The starting design was a 63-residue helical minibinder set against the sigma factor-binding protein Crl from Vibrio. All structures and binding effects described here were computed, not measured, and may be mistaken.

Target sequence: MMTDASAPTHYRLMTSLKAIGPYLREGECQAGKYWFDCLSVCVDDKKSPELREFWGWWLQLEKVEDNFIANYTLGQYDEKGDWLDVTMSAKAKAEVERTLEEFHQKLVNVLSGNYSYSVSLHKNSVGTV

Starting binder sequence: MSERERLIARIEKLLKELEDHDYRLGYYQVLIKGKGKSEEEMVEMLKEALKVVEKALAKKRAQ

In silico complex, binder last:
């Protein structure tokens, strides 16, 4: 049984963030710096599933004292596994933004509801409004 | 048709019936994580994904 005397903030936080859904990039995270992405819609579903690309978003989330600064970027996850900052169709963008807004609400609920942290957007972030 | 292809087709069929973004997103992650894996590793990942989607669909039907 764990006690709260060991560095539980990072471990406990990772568990809560992971529970939001399949967004957390655990291998990219460290204490205070958290990475998420979302593959919101397939670019071309006629390609072999292994070669498909996705429009979506990625999030760089940084803890500064009792505040988290979120920096969202929209883009394309290519077949090589790289995020590209490219323009998408209006239809794709609407679905990407919908998934981003849905995730952001869950993120705020976890950070503010469970831990009393505030969440703000980086000046370079895509807006959530 | 290979086992990989059968699993993919089955998962995609069930995802269309389920109509739930969270499960679709999870499947997309399996496709991404499977890139560069052996055929056997990919098949095991797809079997796990299929179980997740089957369970979700069964739960939806019971409601």
């Amino acid at each position: 049984m764990m006690t709260d005397a060991s560095a539980p903030t990072h471990y406990r936080l990772m568990t809560s963030l992971k529970a939001i859904g399949p967004y957390l990039r655990e291998g990219e995270c460290q204490a205070g710096k958290y990475w998420f992405d979302c593959l919101s819609v397939c670019v071309d579903d006629k390609k072999s599933p292994e070669l498909r690309e996705f429009w979506g978003w990625w999030l760089q989330l940084e803890k500064v004292e009792d505040n988290f600064i979120a920096n969202y970027t929209l883009g394309q996850y290519d077949e090589k596994g790289d995020w590209l900052d490219v323009t998408m169709s209006a239809k794709a963008k609407a679905e990407v933004e919908r998934t981003l807004e849905e995730f952001h609400q869950k993120l705020v609920n976890v950070l503010s509801g469970n831990y009393s942290y505030s969440v703000s957007l980086h000046k370079n972030s895509v807006g959530t409004v | 048709m290979s086992e990989r292809e059968r699993l993919i087709a089955r998962i995609e069929k069930l995802l269309k019936e389920l109509e739930d973004h969270d499960y679709r997103l999870g499947y997309y992650q399996v496709l991404i994580k499977g890139k560069g894996k052996s055929e056997e590793e990919m098949v095991e990942m797809l079997k796990e994904a299929l179980k997740v989607v089957e369970k979700a669909l069964a739960k939806k039907r019971a409601q």

Helix 2 of the binder supplied most of the interface. Its H21, D22 and R24 met a largely polar patch that included Crl Y23, E95, T99 and K106, while its L25, Y28 and I32 gathered around Crl L39. Helix 1 reached Crl P49, E50 and R52. Below, target residues are marked as Crl's, and all others belong to the binder. The parent is the best design at each point.

## Design 1: E12Q+R24Q

E12 formed a salt bridge with Crl R52, while R24 paired with Crl E95 and hydrogen-bonded to the backbone of Crl S40. Here E12Q+R24Q lowered predicted binding. No reliable pose emerged. Glutamine cannot form either salt bridge, a plausible cause, but the two replacements could not be judged separately.

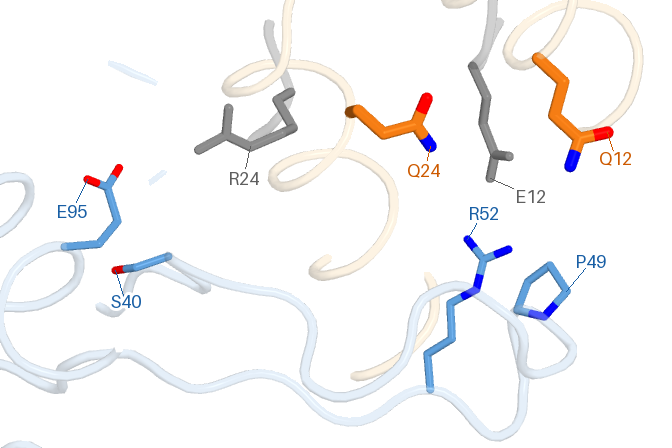
E12Q+R24Q near Crl S40, P49, R52 and E95, with old side chains gray, new ones orange and target residues blue. The close-ups each come from a single predicted structure, whose polar contacts are dashed; the text counts only contacts that most of the models share.

## Design 2: E12W

This replacement changed only the partner of Crl R52. The prediction suggested that E12W might make the binder less potent than the parent. Its placement was uncertain, but tryptophan presumably could not make up for the lost charge pair.

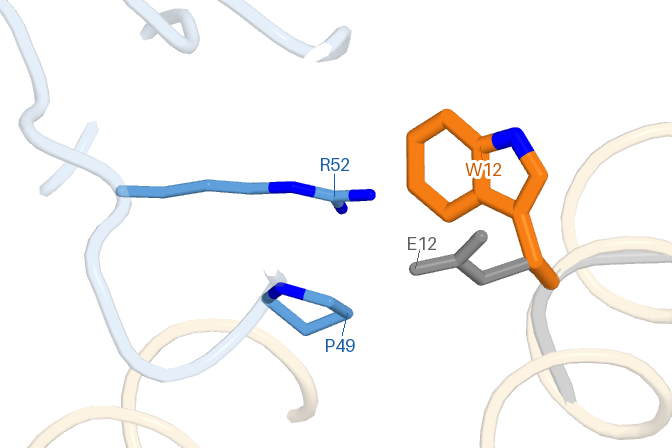
E12W laid onto the parent's pose, beside Crl P49 and R52.

## Design 3: E12F

Phenylalanine next took the place of the glutamate facing Crl R52. The E12F variant was predicted to bind worse. It too lacked a dependable pose. All three designs that removed this charge had fallen behind, suggesting that the salt bridge mattered.

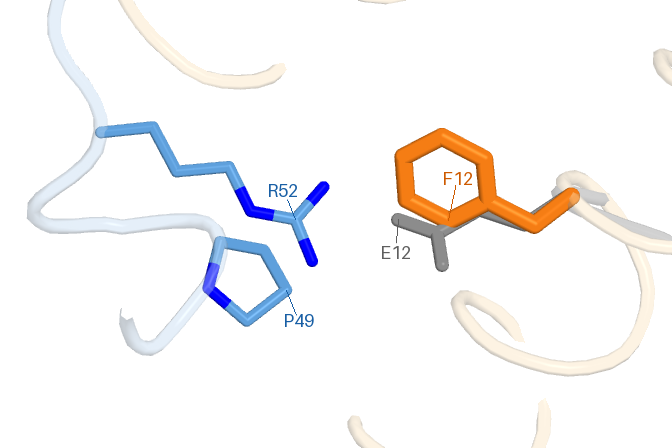
E12F overlaid on the parent's pose, with Crl P49 and R52.

## Design 4: I32V

I32, on helix 2, rested against Crl L39, F54 and Y77. I32V improved modelled binding and was carried forward. Valine touched the same three residues with one carbon fewer, so the contacts alone did not explain the gain.

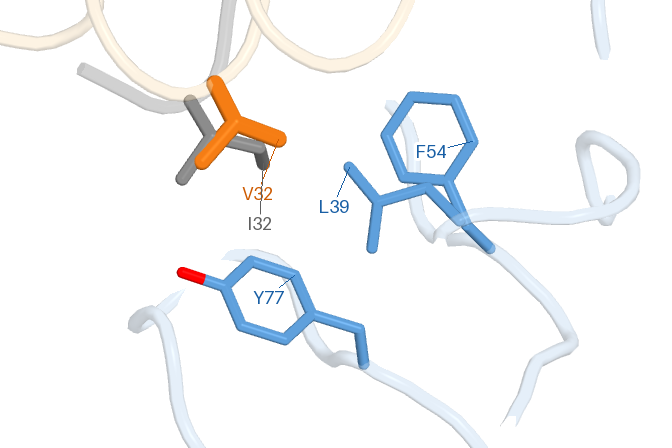
I32V among Crl L39, F54 and Y77.

## Design 5: R4K+G34M

In the new parent, R4 on helix 1 only grazed Crl E50, and G34 at the end of helix 2 made no lasting contact. Here R4K+G34M raised predicted binding greatly, and both replacements were kept.

K4 formed a salt bridge with Crl E50 and lay against Crl P49, while M34 covered both. D22 also gained contacts with Crl P22 and Y23. Methionine probably helped by supplying packing surface that glycine lacks, although the credit could not be divided.

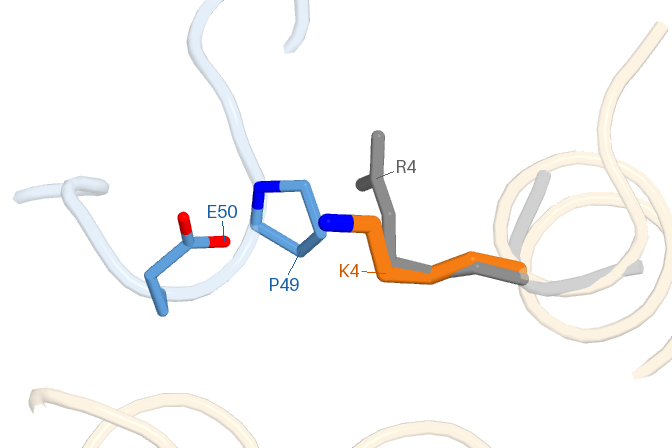
R4K beside Crl P49 and E50, with the old binder laid onto the new pose.

## Design 6: M34N+M42R

M34 lay against Crl P49 and E50, and M42 on helix 3 also touched Crl E50. M34N+M42R was expected to leave the binder far less potent than the parent. N34 held no stable contact, and R42 only brushed Crl E50 despite its opposite charge. Methionine packing at one or both positions seemed more useful than added polarity.

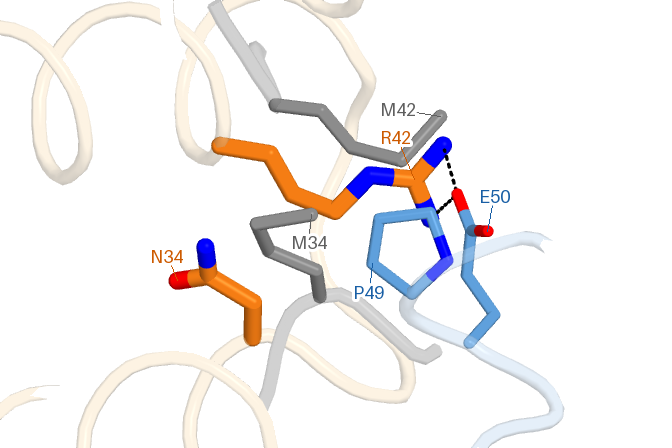
M34N+M42R with Crl P49 and E50.

## Design 7: D22E+Y28D

D22 touched Crl P22, hydrogen-bonded to Crl Y23 and paired with Crl K106. Y28 lay across Crl L39, V41 and F54. The D22E+Y28D variant was predicted to bind far worse, and could not be placed with confidence. Burying a carboxylate on a hydrophobic patch is costly, which made Y28D a likely cause, though the longer acid at 22 may have contributed.

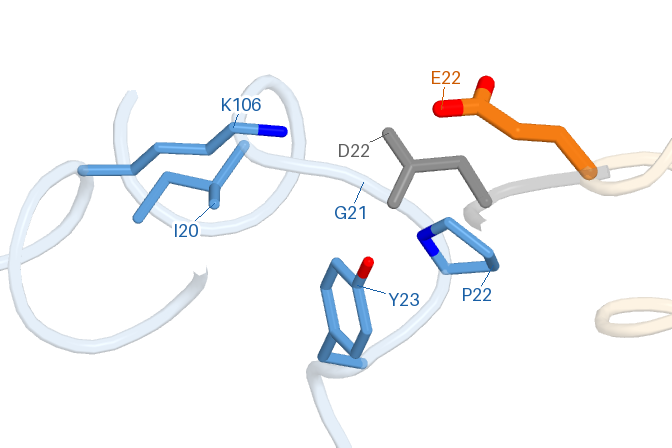
D22E near Crl I20, G21, P22, Y23 and K106.

## Design 8: L25S

L25, on helix 2, sat among Crl P22, Y23, C38 and L39. L25S improved computed binding and entered the parent. Serine still touched Crl Y23 and added a hydrogen bond to the backbone of Crl L39, while Y28 gained contact with Crl S40. A smaller side chain may have let the helix settle against this target strand, where a hydroxyl could reach the backbone.

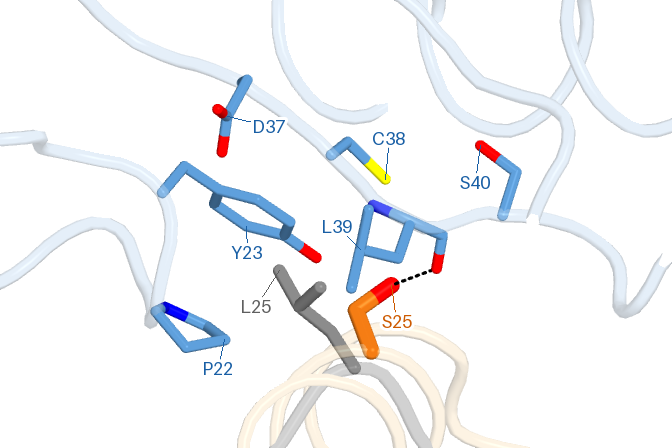
L25S with Crl P22, Y23 and D37 through S40.

## Design 9: K4I+Y28R

K4 paired with Crl E50, and Y28 now spanned Crl L39, S40, V41, C42 and F54. Here K4I+Y28R lowered predicted binding sharply. I4 made no steady contact. R28 hydrogen-bonded to the backbone of Crl L39 and S40 but packed only against Crl L39 and F54, and R24 and S25 lost their own bonds to that backbone. The new hydrogen bonds apparently did not repay these combined losses.

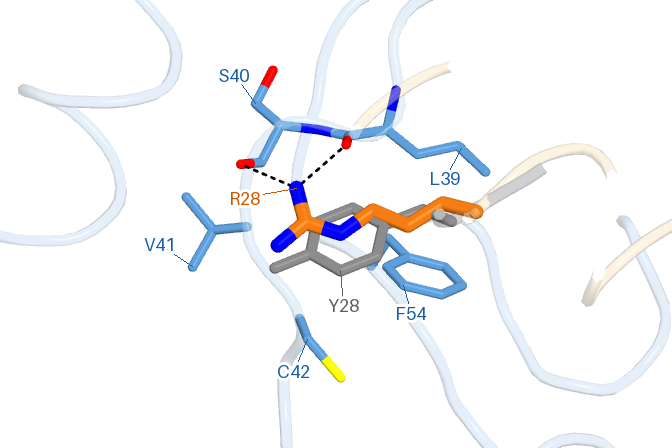
Y28R against Crl L39 through C42 and F54.

## Design 10: Y28V

This design changed only the tyrosine covering Crl L39 through C42 and F54. Modelling suggested that Y28V might render the binder far less potent than the parent. Valine reached just Crl L39 and F54, and H21, R24 and S25 each lost a polar contact. The ring therefore seemed both to cover the patch and to hold its neighbours in position.

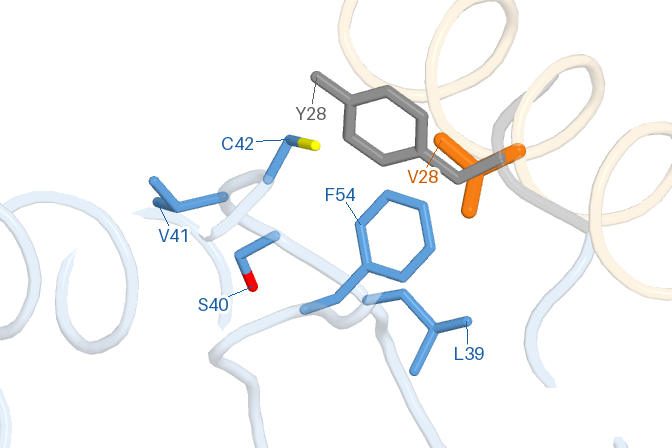
Y28V beside Crl L39 through C42 and F54.

## Design 11: E48S

E48, on helix 3, had no consistent contact with the target. The E48S variant was predicted to bind about as well as the parent and was not kept. Serine made no contact either, as expected for a position away from the interface.

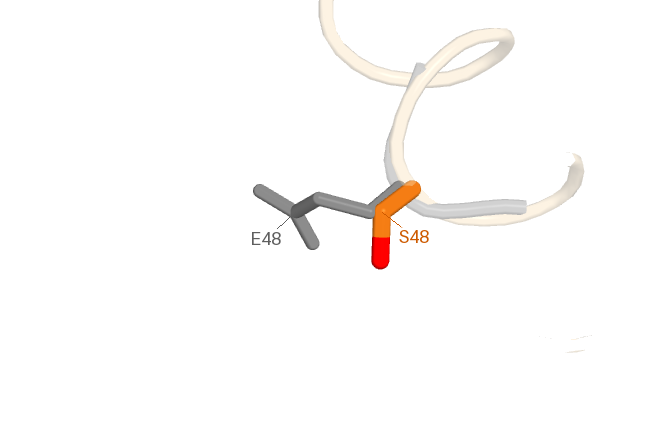
E48S, with no target residue near enough to draw.

## Design 12: D22V+S25V

D22 bonded to Crl Y23 and K106, and S25 to the backbone of Crl L39. D22V+S25V had essentially no effect on predicted binding, so the parent stayed. V22 touched Crl P22, and V25 touched Crl P22, Y23 and C38. Hydrophobic packing may have offset the missing polar bonds, or one replacement may have masked the other.

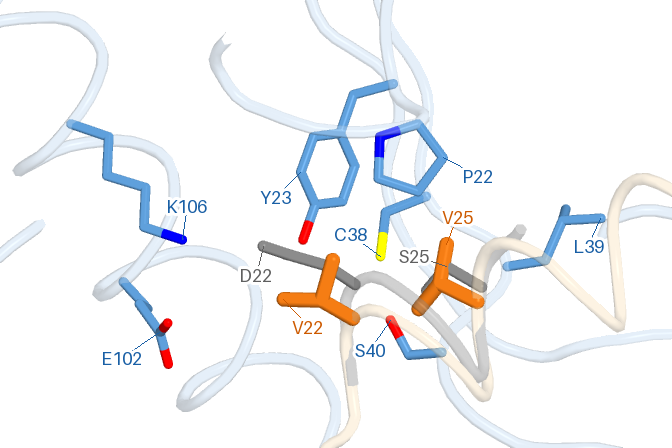
D22V+S25V among Crl P22, Y23, C38, L39, S40, E102 and K106.

## Design 13: G26A

G26, on helix 2, only just reached Crl P22. Here G26A kept modelled binding about steady and was not retained. Both A26 and D22 now rested on that proline, but the added surface was probably too small to matter.

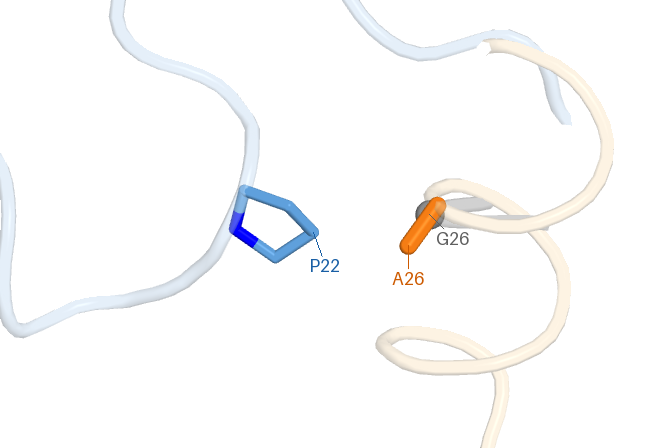
G26A next to Crl P22.

## Design 14: Y28T

Threonine replaced the tyrosine lying over Crl L39 through C42 and F54. Y28T was expected to make the binder much less potent than the parent. Like valine, threonine reached only Crl L39 and F54. R24 lost its bonds to Crl S40 and E95, and H21 its bond to Crl E102. A hydroxyl on a short side chain appeared to be no substitute for the ring.

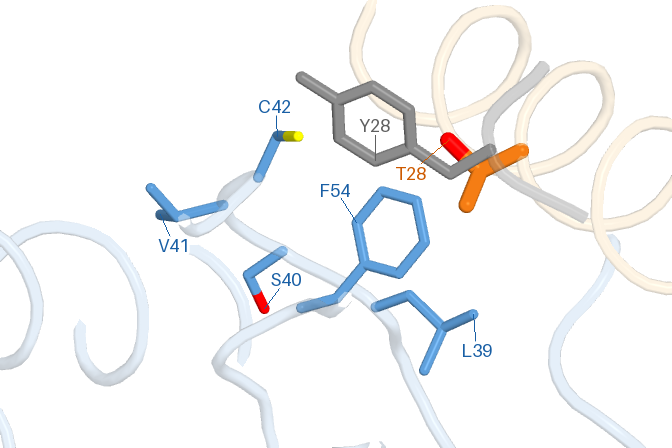
Y28T facing Crl L39 through C42 and F54.

## Design 15: G26W+Y28L

G26 skimmed Crl P22, while Y28 covered Crl L39 through C42 and F54. The G26W+Y28L variant bound far worse in the prediction. W26 leaned on Crl P22, and L28 held only Crl L39 and F54. The reduced coverage resembled that of valine and threonine, although a cost from tryptophan could not be excluded.

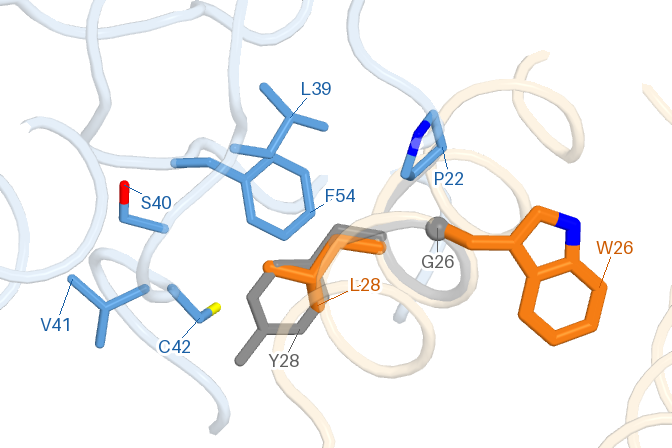
G26W+Y28L with Crl P22, L39 through C42 and F54.

## Design 16: H21W+Y28L

The same replacement of Y28 was paired with one at H21, which hydrogen-bonded to Crl Y23 and E102 and touched Crl T99. H21W+Y28L greatly weakened predicted binding. W21 lay against Crl E95, T99 and E102 without those hydrogen bonds. L28 this time kept Crl L39, S40, V41 and F54. The loss could reflect histidine's missing bonds, leucine fitting less closely than a flat ring, or both.

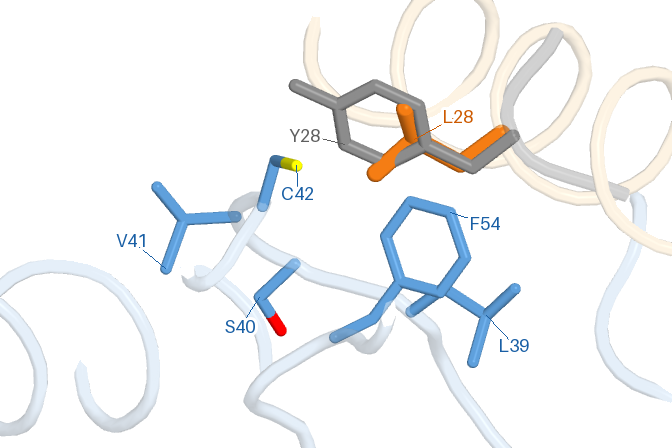
Y28L over Crl L39 through C42 and F54.

## Design 17: S25F

S25 touched Crl Y23 and bonded to the backbone of Crl L39. Here S25F lowered computed binding. Phenylalanine contacted Crl P22, Y23, D37, C38 and L39, but the backbone bond disappeared, as did the hydrogen bonds from H21 to Crl Y23 and E102. With leucine also behind serine, and valine tolerated alongside D22V, this position seemed to favor small size over broad contact.

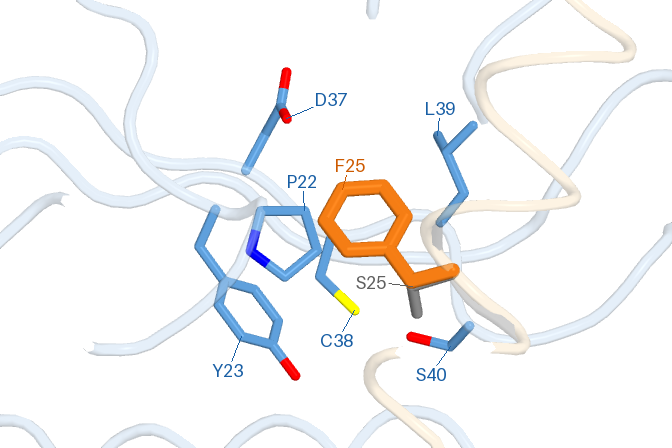
S25F among Crl P22, Y23 and D37 through S40.

## Design 18: I8V+Y27I

I8, on helix 1, rested on Crl P49, while Y27 on helix 2 had no stable target contact. I8V+Y27I improved predicted binding, and both replacements were kept. V8 still touched Crl P49, and I27 remained off the interface. K4 gained a hydrogen bond to Crl S48 and contact with Crl P49, although E39 came near the like-charged Crl E50. The shorter valine may have let helix 1 settle closer, but neither replacement was tested alone.

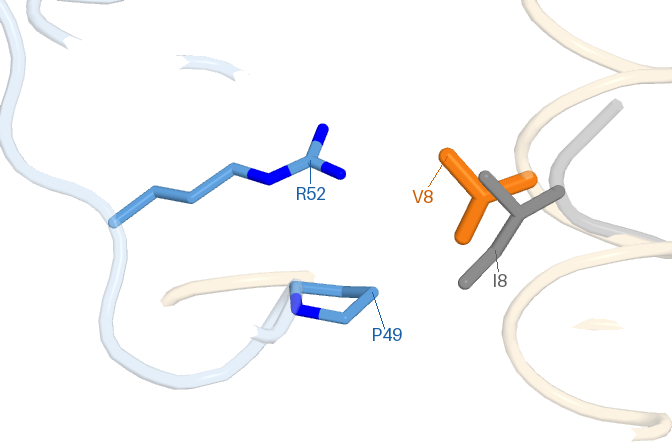
I8V beside Crl P49 and R52.

## The resulting binder

Design 18 was the best overall. It carried R4K+I8V+L25S+Y27I+I32V+G34M and was predicted to bind far better than the start, with a confidently modelled interface.

Final binder sequence: MSEKERLVARIEKLLKELEDHDYRSGIYQVLVKMKGKSEEEMVEMLKEALKVVEKALAKKRAQ

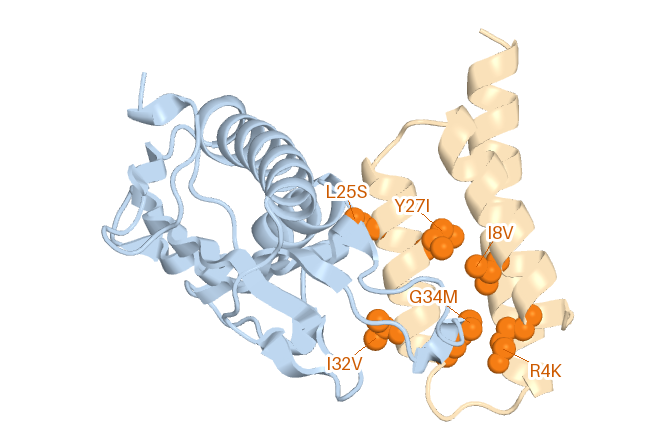
The whole final complex, with Crl pale blue, the binder pale orange and side chains that differ from the start as orange spheres.

## What Crl wanted from a binder

The predictions favored a helix 2 anchored by tyrosine at 28, spread across Crl L39, S40, V41 and F54. Beside it they preferred a small residue at 25, with serine able to bond to the target backbone, and valine over isoleucine at 32. H21, D22 and R24 supplied polar contacts to Crl Y23, K106 and E95, though valines at both 22 and 25 did about as well.

Around Crl P49, E50 and R52, the favored combination was lysine at 4, valine at 8, glutamate at 12 and methionines at 34 and 42. Of these, only position 12 was tested alone, and valine at 8 arrived with isoleucine at 27.

The predictions argued against replacing Y28, removing the charge at 12, placing a bulky residue at 25, or exchanging both interface methionines for polar side chains.